The target is a bacterial transaldolase: MKIFIDTANVDEIISANDMGVICGVTTNPSLIAKEGRDFKEVIKEITTIVDGPISAEVISLKHEEMIDEGIELSKIHPNIVIKIPMTIEGLKAVNVLSSKGIKTNVTLVFSTAQALLAARAGATYVSLS

The starting minibinder is: MEELKLERFGKYIILRIGNFIAVAKAKNPENYDKDSPKIQEIREIMEVLKKEGVEYLFISRLR

Co-folded model of the target and the binder:
């Protein structure tokens, strides 16, 4: 049994990975900001520590820009999962990214109906808030 | 009808139905068990997502 942990602190990630209990990491912009480091550099460092899915969240609000961000972030490592907010623009981005084989994690989901819509749009993971 | 299993690890609550896993980051993980209303609500979402082929569910914050 292995879990995802929700942090951008590299020391916490190393410790959890050394215990053999994690299969991946979720992050968000607030967690990254707390570390005072460059977003892409933190994400890249996490990929060298954990062999499994790593969520990196887009910051754009329009689906065209979310897609461009998602494609760019996915190039960092095959394990990158694009974390996208549950909005109309977000679901459009999920649908396109899914068609390209890029895995997504839909966040800011507050209900069963929203979870179902995220799943139908092609989400690999769902984050309930 | 698959059994819901609940485990705790630090600040995380781990829920499982068959091979489908949900993980909750909880402020007070000891306050929840399988019969808790919030856990039952999450179970319903897990069953929907499992049927739809979603691989994992996160719950970013429980109290």
């Amino acid at each position: 049994m292995k879990i995802f942990i929700d942090t951008a602190n590299v020391d916490e990630i190393i410790s959890a990975n050394d215990m053999g209990v994690i299969c991946g990491v979720t992050t968000n912009p607030s967690l990254i900001a707390k570390e005072g480091r460059d977003f892409k550099e933190v994400i890249k460092e996490i990929t060298t520590i954990v062999d499994g899915p790593i969520s990196a969240e887009v910051i754009s609000l329009k689906h065209e820009e979310m897609i461009d961000e998602g494609i760019e972030l996915s190039k960092i490592h095959p394990n990158i999962v694009i974390k996208i907010p549950m909005t109309i623009e977000g679901l459009k981005a999920v649908n396109v990214l899914s068609s390209k084989g890029i895995k997504t994690n839909v966040t800011l989901v507050f209900s069963t109906a929203q979870a179902l819509l995220a799943a139908r749009a092609g989400a690999t993971y769902v984050s309930l808030s | 009808m698959e059994e819901l299993k609940l485990e705790r690890f630090g600040k995380y609550i781990i829920l499982r139905i068959g091979n489908f896993i949900a993980v909750a980051k909880a402020k007070n993980p000891e306050n929840y068990d399988k019969d808790s209303p919030k856990i039952q609500e999450i179970r319903e979402i897990m069953e929907v997502l499992k049927k739809e082929g979603v691989e994992y569910l996160f719950i970013s914050r429980l109290r």

All structures and binding effects described here are predicted by computer, and none has been measured.

## Isoleucine at 54

What happens when the binder's Val54 changes to Ile? The substitution is predicted to be deleterious, so the starting design remains the incumbent. From its loop, Val54 rests against the target's Ala119, Tyr125 and Val126. Isoleucine keeps those neighbors and also reaches Ala123 and Thr124, so the contacts alone do not explain the setback.

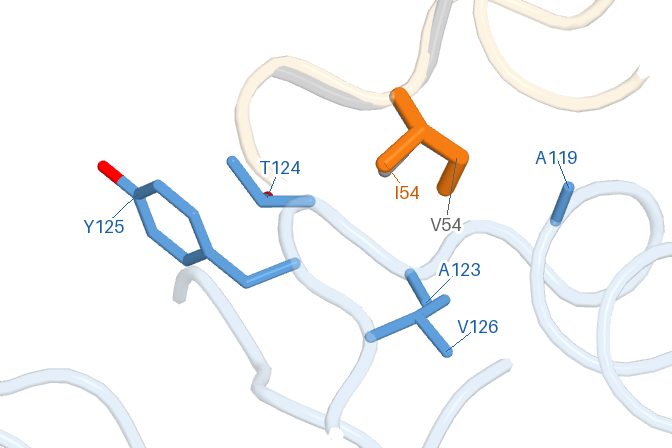
Val54 to Ile, with the old side chain in gray, the new one in orange, and target residues Ala119 and Ala123 through Val126 in blue. In every panel, a dashed line is a polar contact in that particular model; the discussion ignores those that don't recur across predictions.

## Leucine at 56

How does Tyr56 to Leu fare in the binder's fourth strand? It is predicted to be strongly deleterious and is dropped. Tyrosine lies against the target's Phe4 and Tyr125 and hydrogen-bonds to the backbones of Phe4 and Val126. Leucine gives all this up and touches Val126 and Leu128 instead, while contacts shift elsewhere too. A flat ring may be needed to seat the strand beside those aromatic target residues.

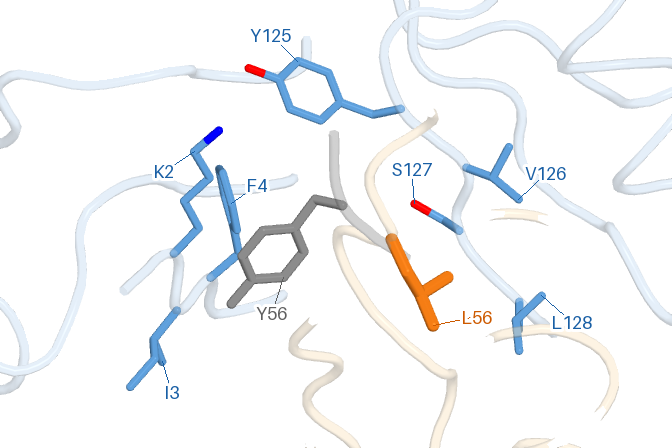
Tyr56 to Leu, with target residues including Phe4, Tyr125, Val126 and Leu128.

## Tryptophan at 45

What about Ile45 to Trp in the binder's helix? The prediction is strongly deleterious, and the incumbent stands. Ile45 nestles against the target's Thr112 and Leu128, whereas tryptophan cannot be placed reliably. Its double ring may be too bulky, though an uncertain structure cannot confirm that.

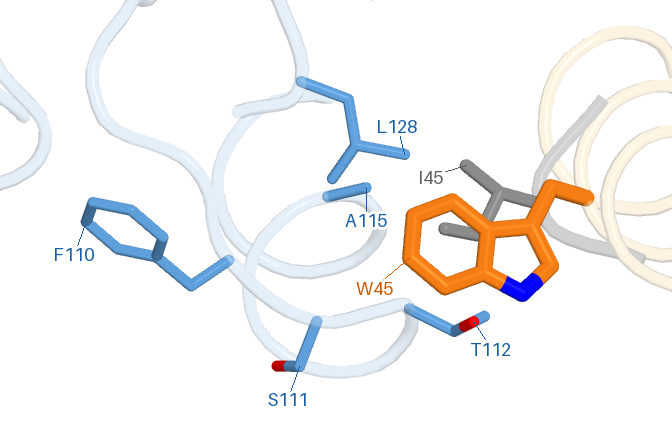
Ile45 to Trp, with target residues including Thr112, Ala115 and Leu128.

## Tyrosine at 21, threonine at 23

What do Ile21 to Tyr and Val23 to Thr do together in the binder's third strand? The pair is predicted to be strongly beneficial, and this candidate becomes the incumbent.

Ile21 only grazes the target's Lys2, while the larger tyrosine lies against both Met1 and Lys2. Threonine is about the size of valine but carries a hydroxyl, and it trades a nonpolar contact with the target's Ile3 for a hydrogen bond to the Phe4 backbone. Either substitution could contribute, and this candidate cannot separate them.

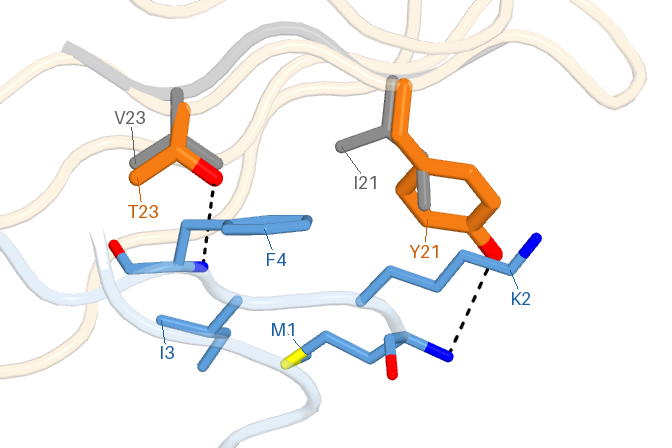
Ile21 to Tyr and Val23 to Thr, with target residues Met1 through Phe4.

## Histidine at 56

How does the binder respond to Tyr56 to His? This is predicted to be beneficial, so His56 joins Tyr21 and Thr23 in the incumbent. Histidine keeps tyrosine's contacts with the target's Lys2, Phe4 and Tyr125, along with the backbone pairing to Val126. A hydrogen bond to the Lys2 backbone disappears, as does the one from binder Thr23 to target Phe4. The smaller ring may fit more comfortably, but no new contact accounts for the gain.

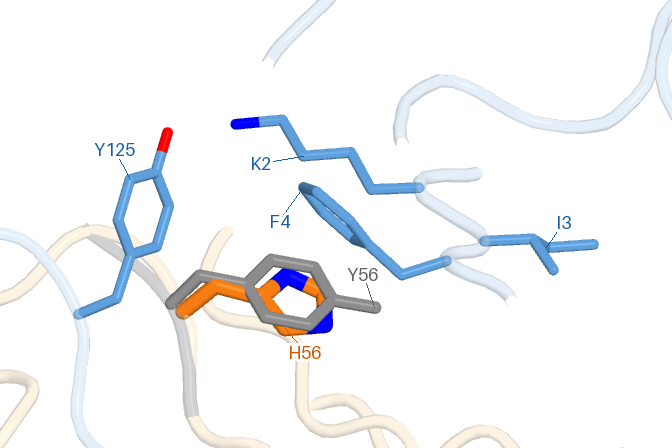
Tyr56 to His, with target residues Lys2, Ile3, Phe4 and Tyr125.

## Threonine at 21

Does changing the binder's Tyr21 to Thr matter? The predicted effect is neutral, and tyrosine stays. Threonine loses the ring's contacts with the target's Met1 and Lys2 and a hydrogen bond to the Met1 backbone. Binder residues Tyr12 and Ile14 pick up target Ile3 and Met1, perhaps compensating. The earlier paired gain may therefore owe more to Thr23, or to removing Ile21, than to tyrosine itself.

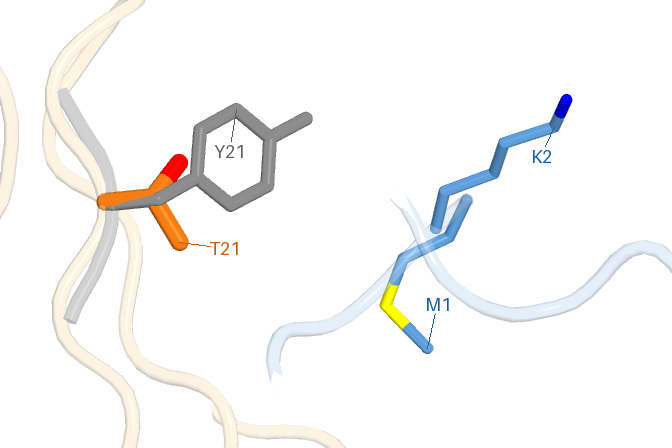
Tyr21 to Thr, with target residues Met1 and Lys2.

## Serine at 49

What follows from Leu49 to Ser in the binder's helix? The candidate is set aside, as the change is predicted to be deleterious. Leucine sits against the target's Ala115 and Val126, but serine merely brushes Ala115. A short, polar side chain probably leaves this hydrophobic patch poorly covered.

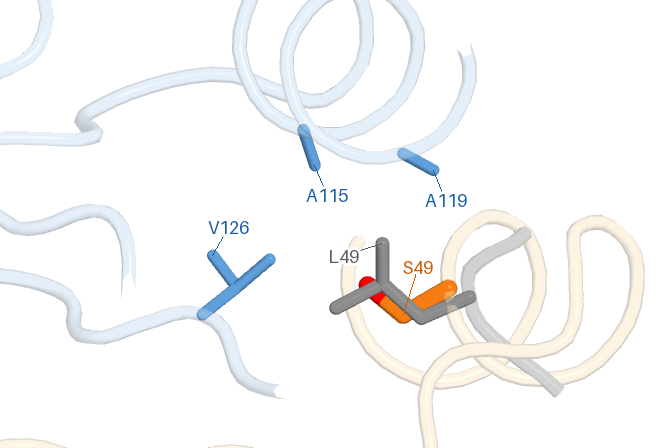
Leu49 to Ser, with target residues Ala115, Ala119 and Val126.

## Phenylalanine at 45, isoleucine at 58

What if the binder combines Ile45 to Phe with Phe58 to Ile? Together they are predicted to be neutral, and neither is kept. In the helix, Phe45 retains the target's Thr112 and Leu128 and adds Phe110, Ser111 and Ala115. In the fourth strand, Ile58 keeps the backbone pairing but loses target Asn105. The salt bridge from binder Lys25 to target Asp6 also goes. Gains and losses may cancel, or both substitutions may matter little.

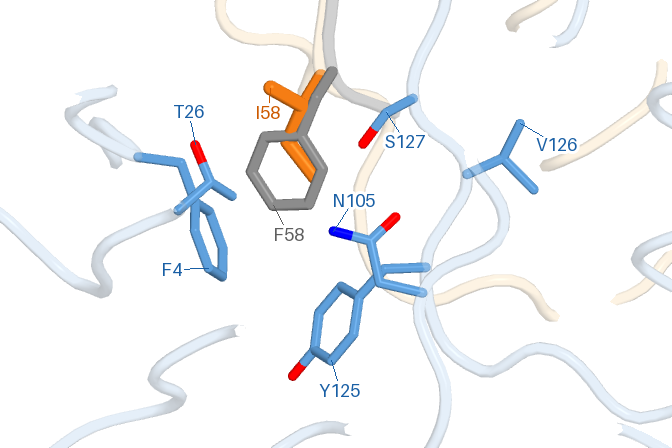
Phe58 to Ile, with target residues including Phe4, Thr26, Asn105 and Tyr125.

## Isoleucine at 54, revisited

How does Val54 to Ile behave now that the binder carries Tyr21, Thr23 and His56? This time it is predicted to be neutral, and valine stays. Isoleucine again adds the target's Ala123 and Thr124 to valine's contacts. The same local change has a different outcome, which suggests that the rest of the binder influences its cost. In neither setting does touching more residues help.

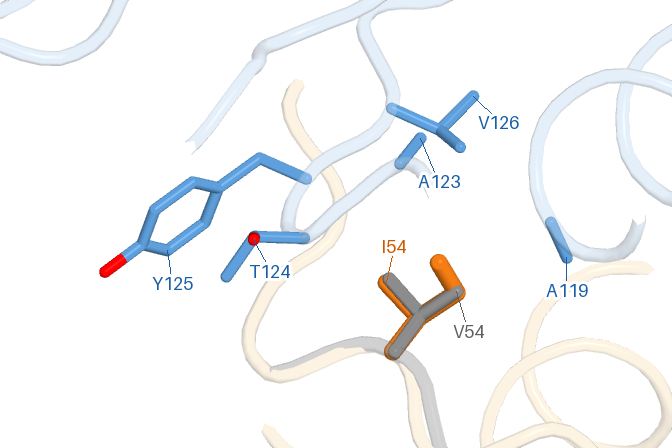
Val54 to Ile, with target residues Ala119 and Ala123 through Val126.

## Asparagine at 56, tyrosine at 58

What comes of pairing His56 to Asn with Phe58 to Tyr in the binder's fourth strand? A strongly deleterious effect is predicted, so both are discarded. The backbone pairing survives, but Asn56 loses the target's Lys2, and Tyr58 loses its Asn105 and Tyr125. Removing the ring at 56 could be costly, as could fitting a hydroxyl into the space around 58. The blame cannot be assigned to either alone.

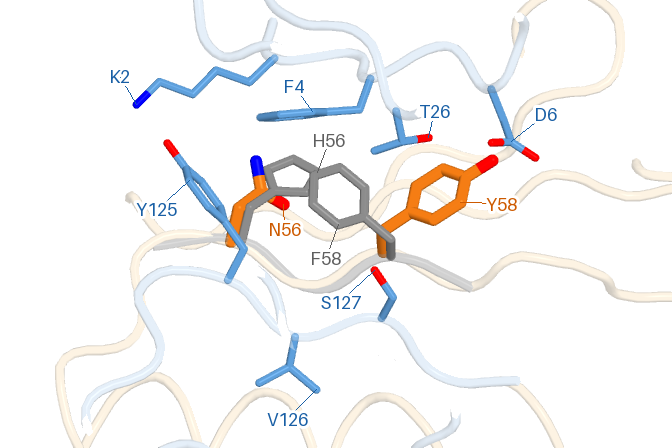
His56 to Asn and Phe58 to Tyr, with target residues including Lys2, Phe4, Thr26 and Tyr125.

## Asparagine at 60

Does Ser60 to Asn, in the loop after the binder's fourth strand, make a difference? It is predicted to be neutral, leaving the incumbent in place. Asparagine preserves serine's hydrogen bonds to the backbone of target Leu128 and adds a bond to Ser129. Polar groups give up bonds to water when they pair, which may leave little net gain.

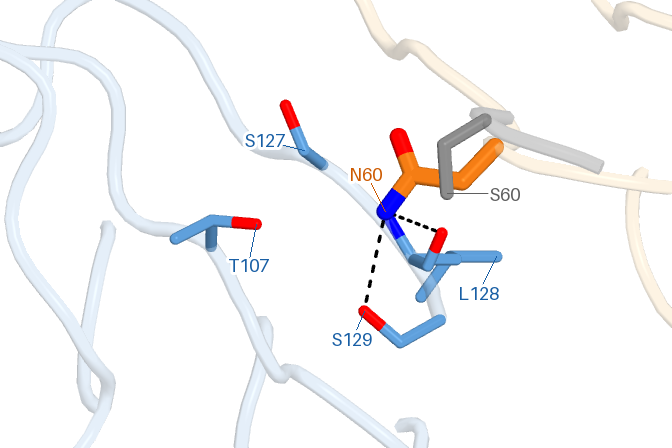
Ser60 to Asn, with target residues Thr107, Ser127, Leu128 and Ser129.

## Histidine at 9, glutamate at 56

How does the binder take Phe9 to His alongside His56 to Glu? This combination is predicted to be strongly deleterious and goes no further. In the first strand, Phe9 covers the target's hydrophobic Ile3, Met19 and Val21, while histidine touches Met1 and Ile3. Glu56 loses target Phe4, and binder residues Tyr12 and Lys25 lose their hydrogen bonds to the target's Asp6 backbone. Both substitutions put more polar groups near nonpolar surfaces, a plausible cost at either position.

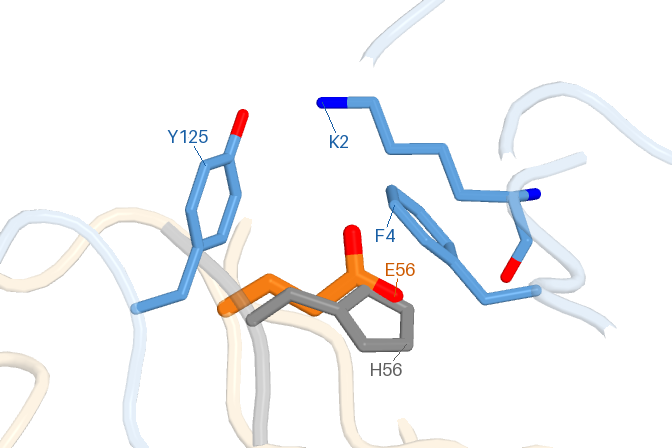
His56 to Glu, with target residues Lys2, Phe4 and Tyr125.

## Glutamine at 60

What does the binder's Ser60 to Gln do? The prediction is neutral, so serine is retained. Glutamine keeps the backbone pairing with target Leu128 but replaces serine's side-chain bond there with hydrogen bonds to Thr107 and Ser129 and a contact with Ser127. This position seems to accept several polar side chains about equally.

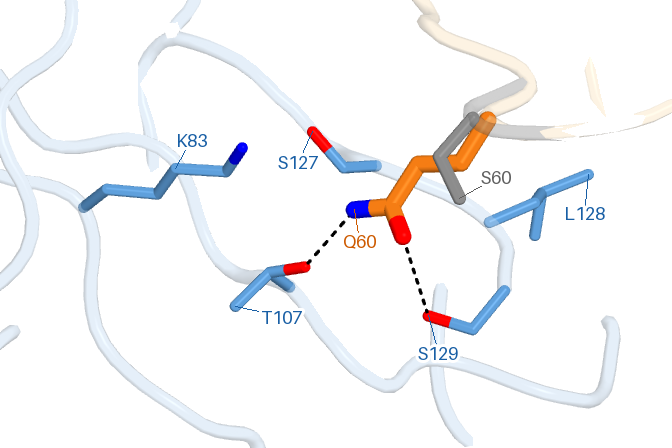
Ser60 to Gln, with target residues including Thr107, Ser127, Leu128 and Ser129.

## Tryptophan at 55, isoleucine at 57

Where do Glu55 to Trp and Leu57 to Ile take the binder? They are predicted to be strongly deleterious as a pair, and the incumbent holds. Trp55, in the loop before the fourth strand, keeps glutamate's contacts with the target's Thr124 and Tyr125 and adds Lys103. Within the strand, Ile57 still touches target Leu128 but loses Val126. Branching closer to the backbone may spoil the fit at 57, or a bulky ring may be a poor replacement for the charge at 55.

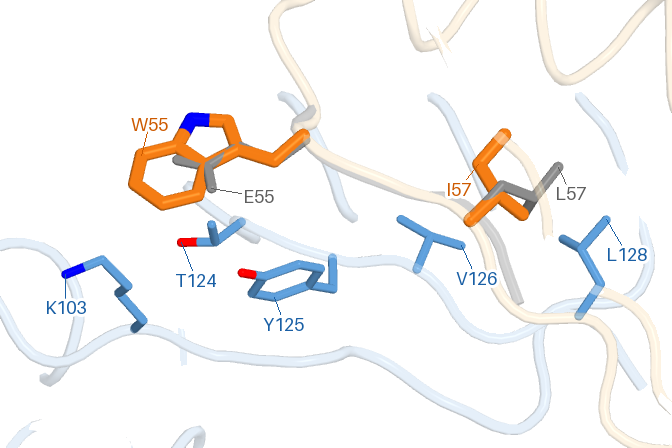
Glu55 to Trp and Leu57 to Ile, with target residues Lys103, Thr124, Tyr125, Val126 and Leu128.

## Histidine at 36

Does Ser36 to His in a binder loop change anything? It is predicted to be neutral and is not carried forward. Neither residue makes a lasting contact with the target, which is probably why the swap matters so little.

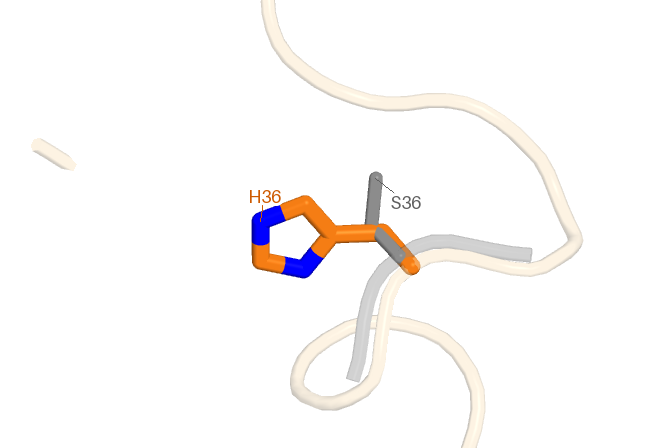
Ser36 to His, with no target residue near enough to draw.

## Glutamine at 52

What is the effect of Glu52 to Gln in the binder's helix? This substitution is predicted to be neutral, and glutamate stays. Glutamine loses the salt bridge and other contact with the target's Arg120 but still lies against Leu116 and Ala119. The charge pair therefore appears dispensable.

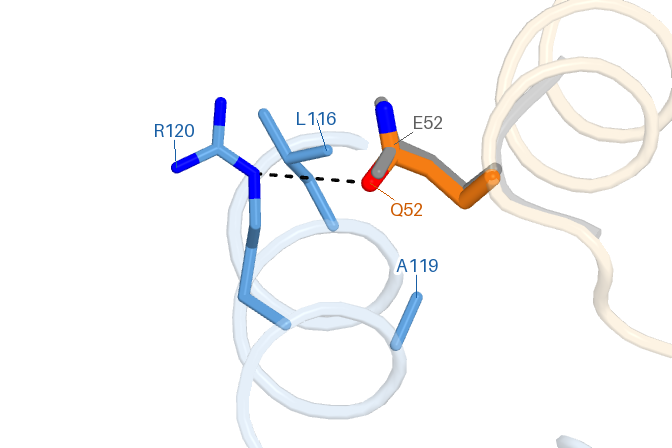
Glu52 to Gln, with target residues Leu116, Ala119 and Arg120.

## What the target wants

The best design carries Ile21 to Tyr, Val23 to Thr and Tyr56 to His. Together they are predicted to be strongly beneficial relative to the start, and the interface is modelled with confidence.

Its sequence is: MEELKLERFGKYIILRIGNFYATAKAKNPENYDKDSPKIQEIREIMEVLKKEGVEHLFISRLR

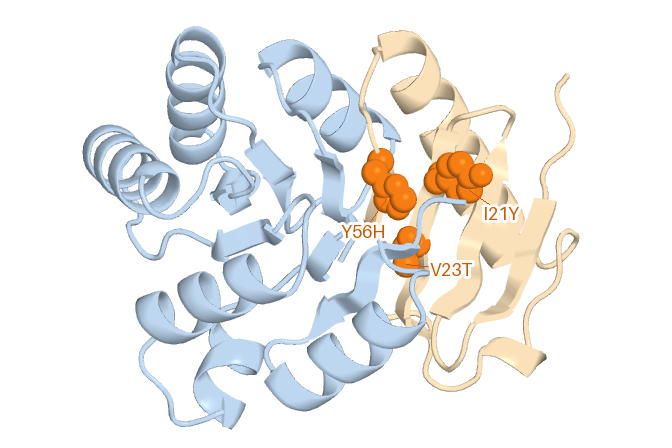
The final complex, with the target in pale blue, the binder in pale orange and the side chains that differ from the start as orange spheres.

The predictions favor a binder whose residues 55 to 60 pair backbone to backbone with the target's Thr124, Val126 and Leu128. Along this stretch they prefer a flat ring at 56 against the target's Phe4 and Tyr125, with histidine ahead of tyrosine and leucine far behind. Binder residues Glu55, Leu57 and Phe58 look worth keeping, although they are changed only in pairs.

On either side, the modelled interface rests on hydrophobic side chains: binder Phe9 against target Ile3, Met19 and Val21, and binder Ile45 and Leu49 against target Thr112, Ala115, Val126 and Leu128. The binder's third strand does well with threonine at 23 and either tyrosine or threonine at 21, while positions 36, 52 and 60 tolerate the polar alternatives tried.

The predictions argue against tryptophan at 45, serine at 49 and leucine at 56, and offer no reason to enlarge Val54. They also disfavor Asn56 with Tyr58, His9 with Glu56, and Trp55 with Ile57. Overall, they favor side chains whose size and polarity suit the surface they cover over those that simply reach more of the target.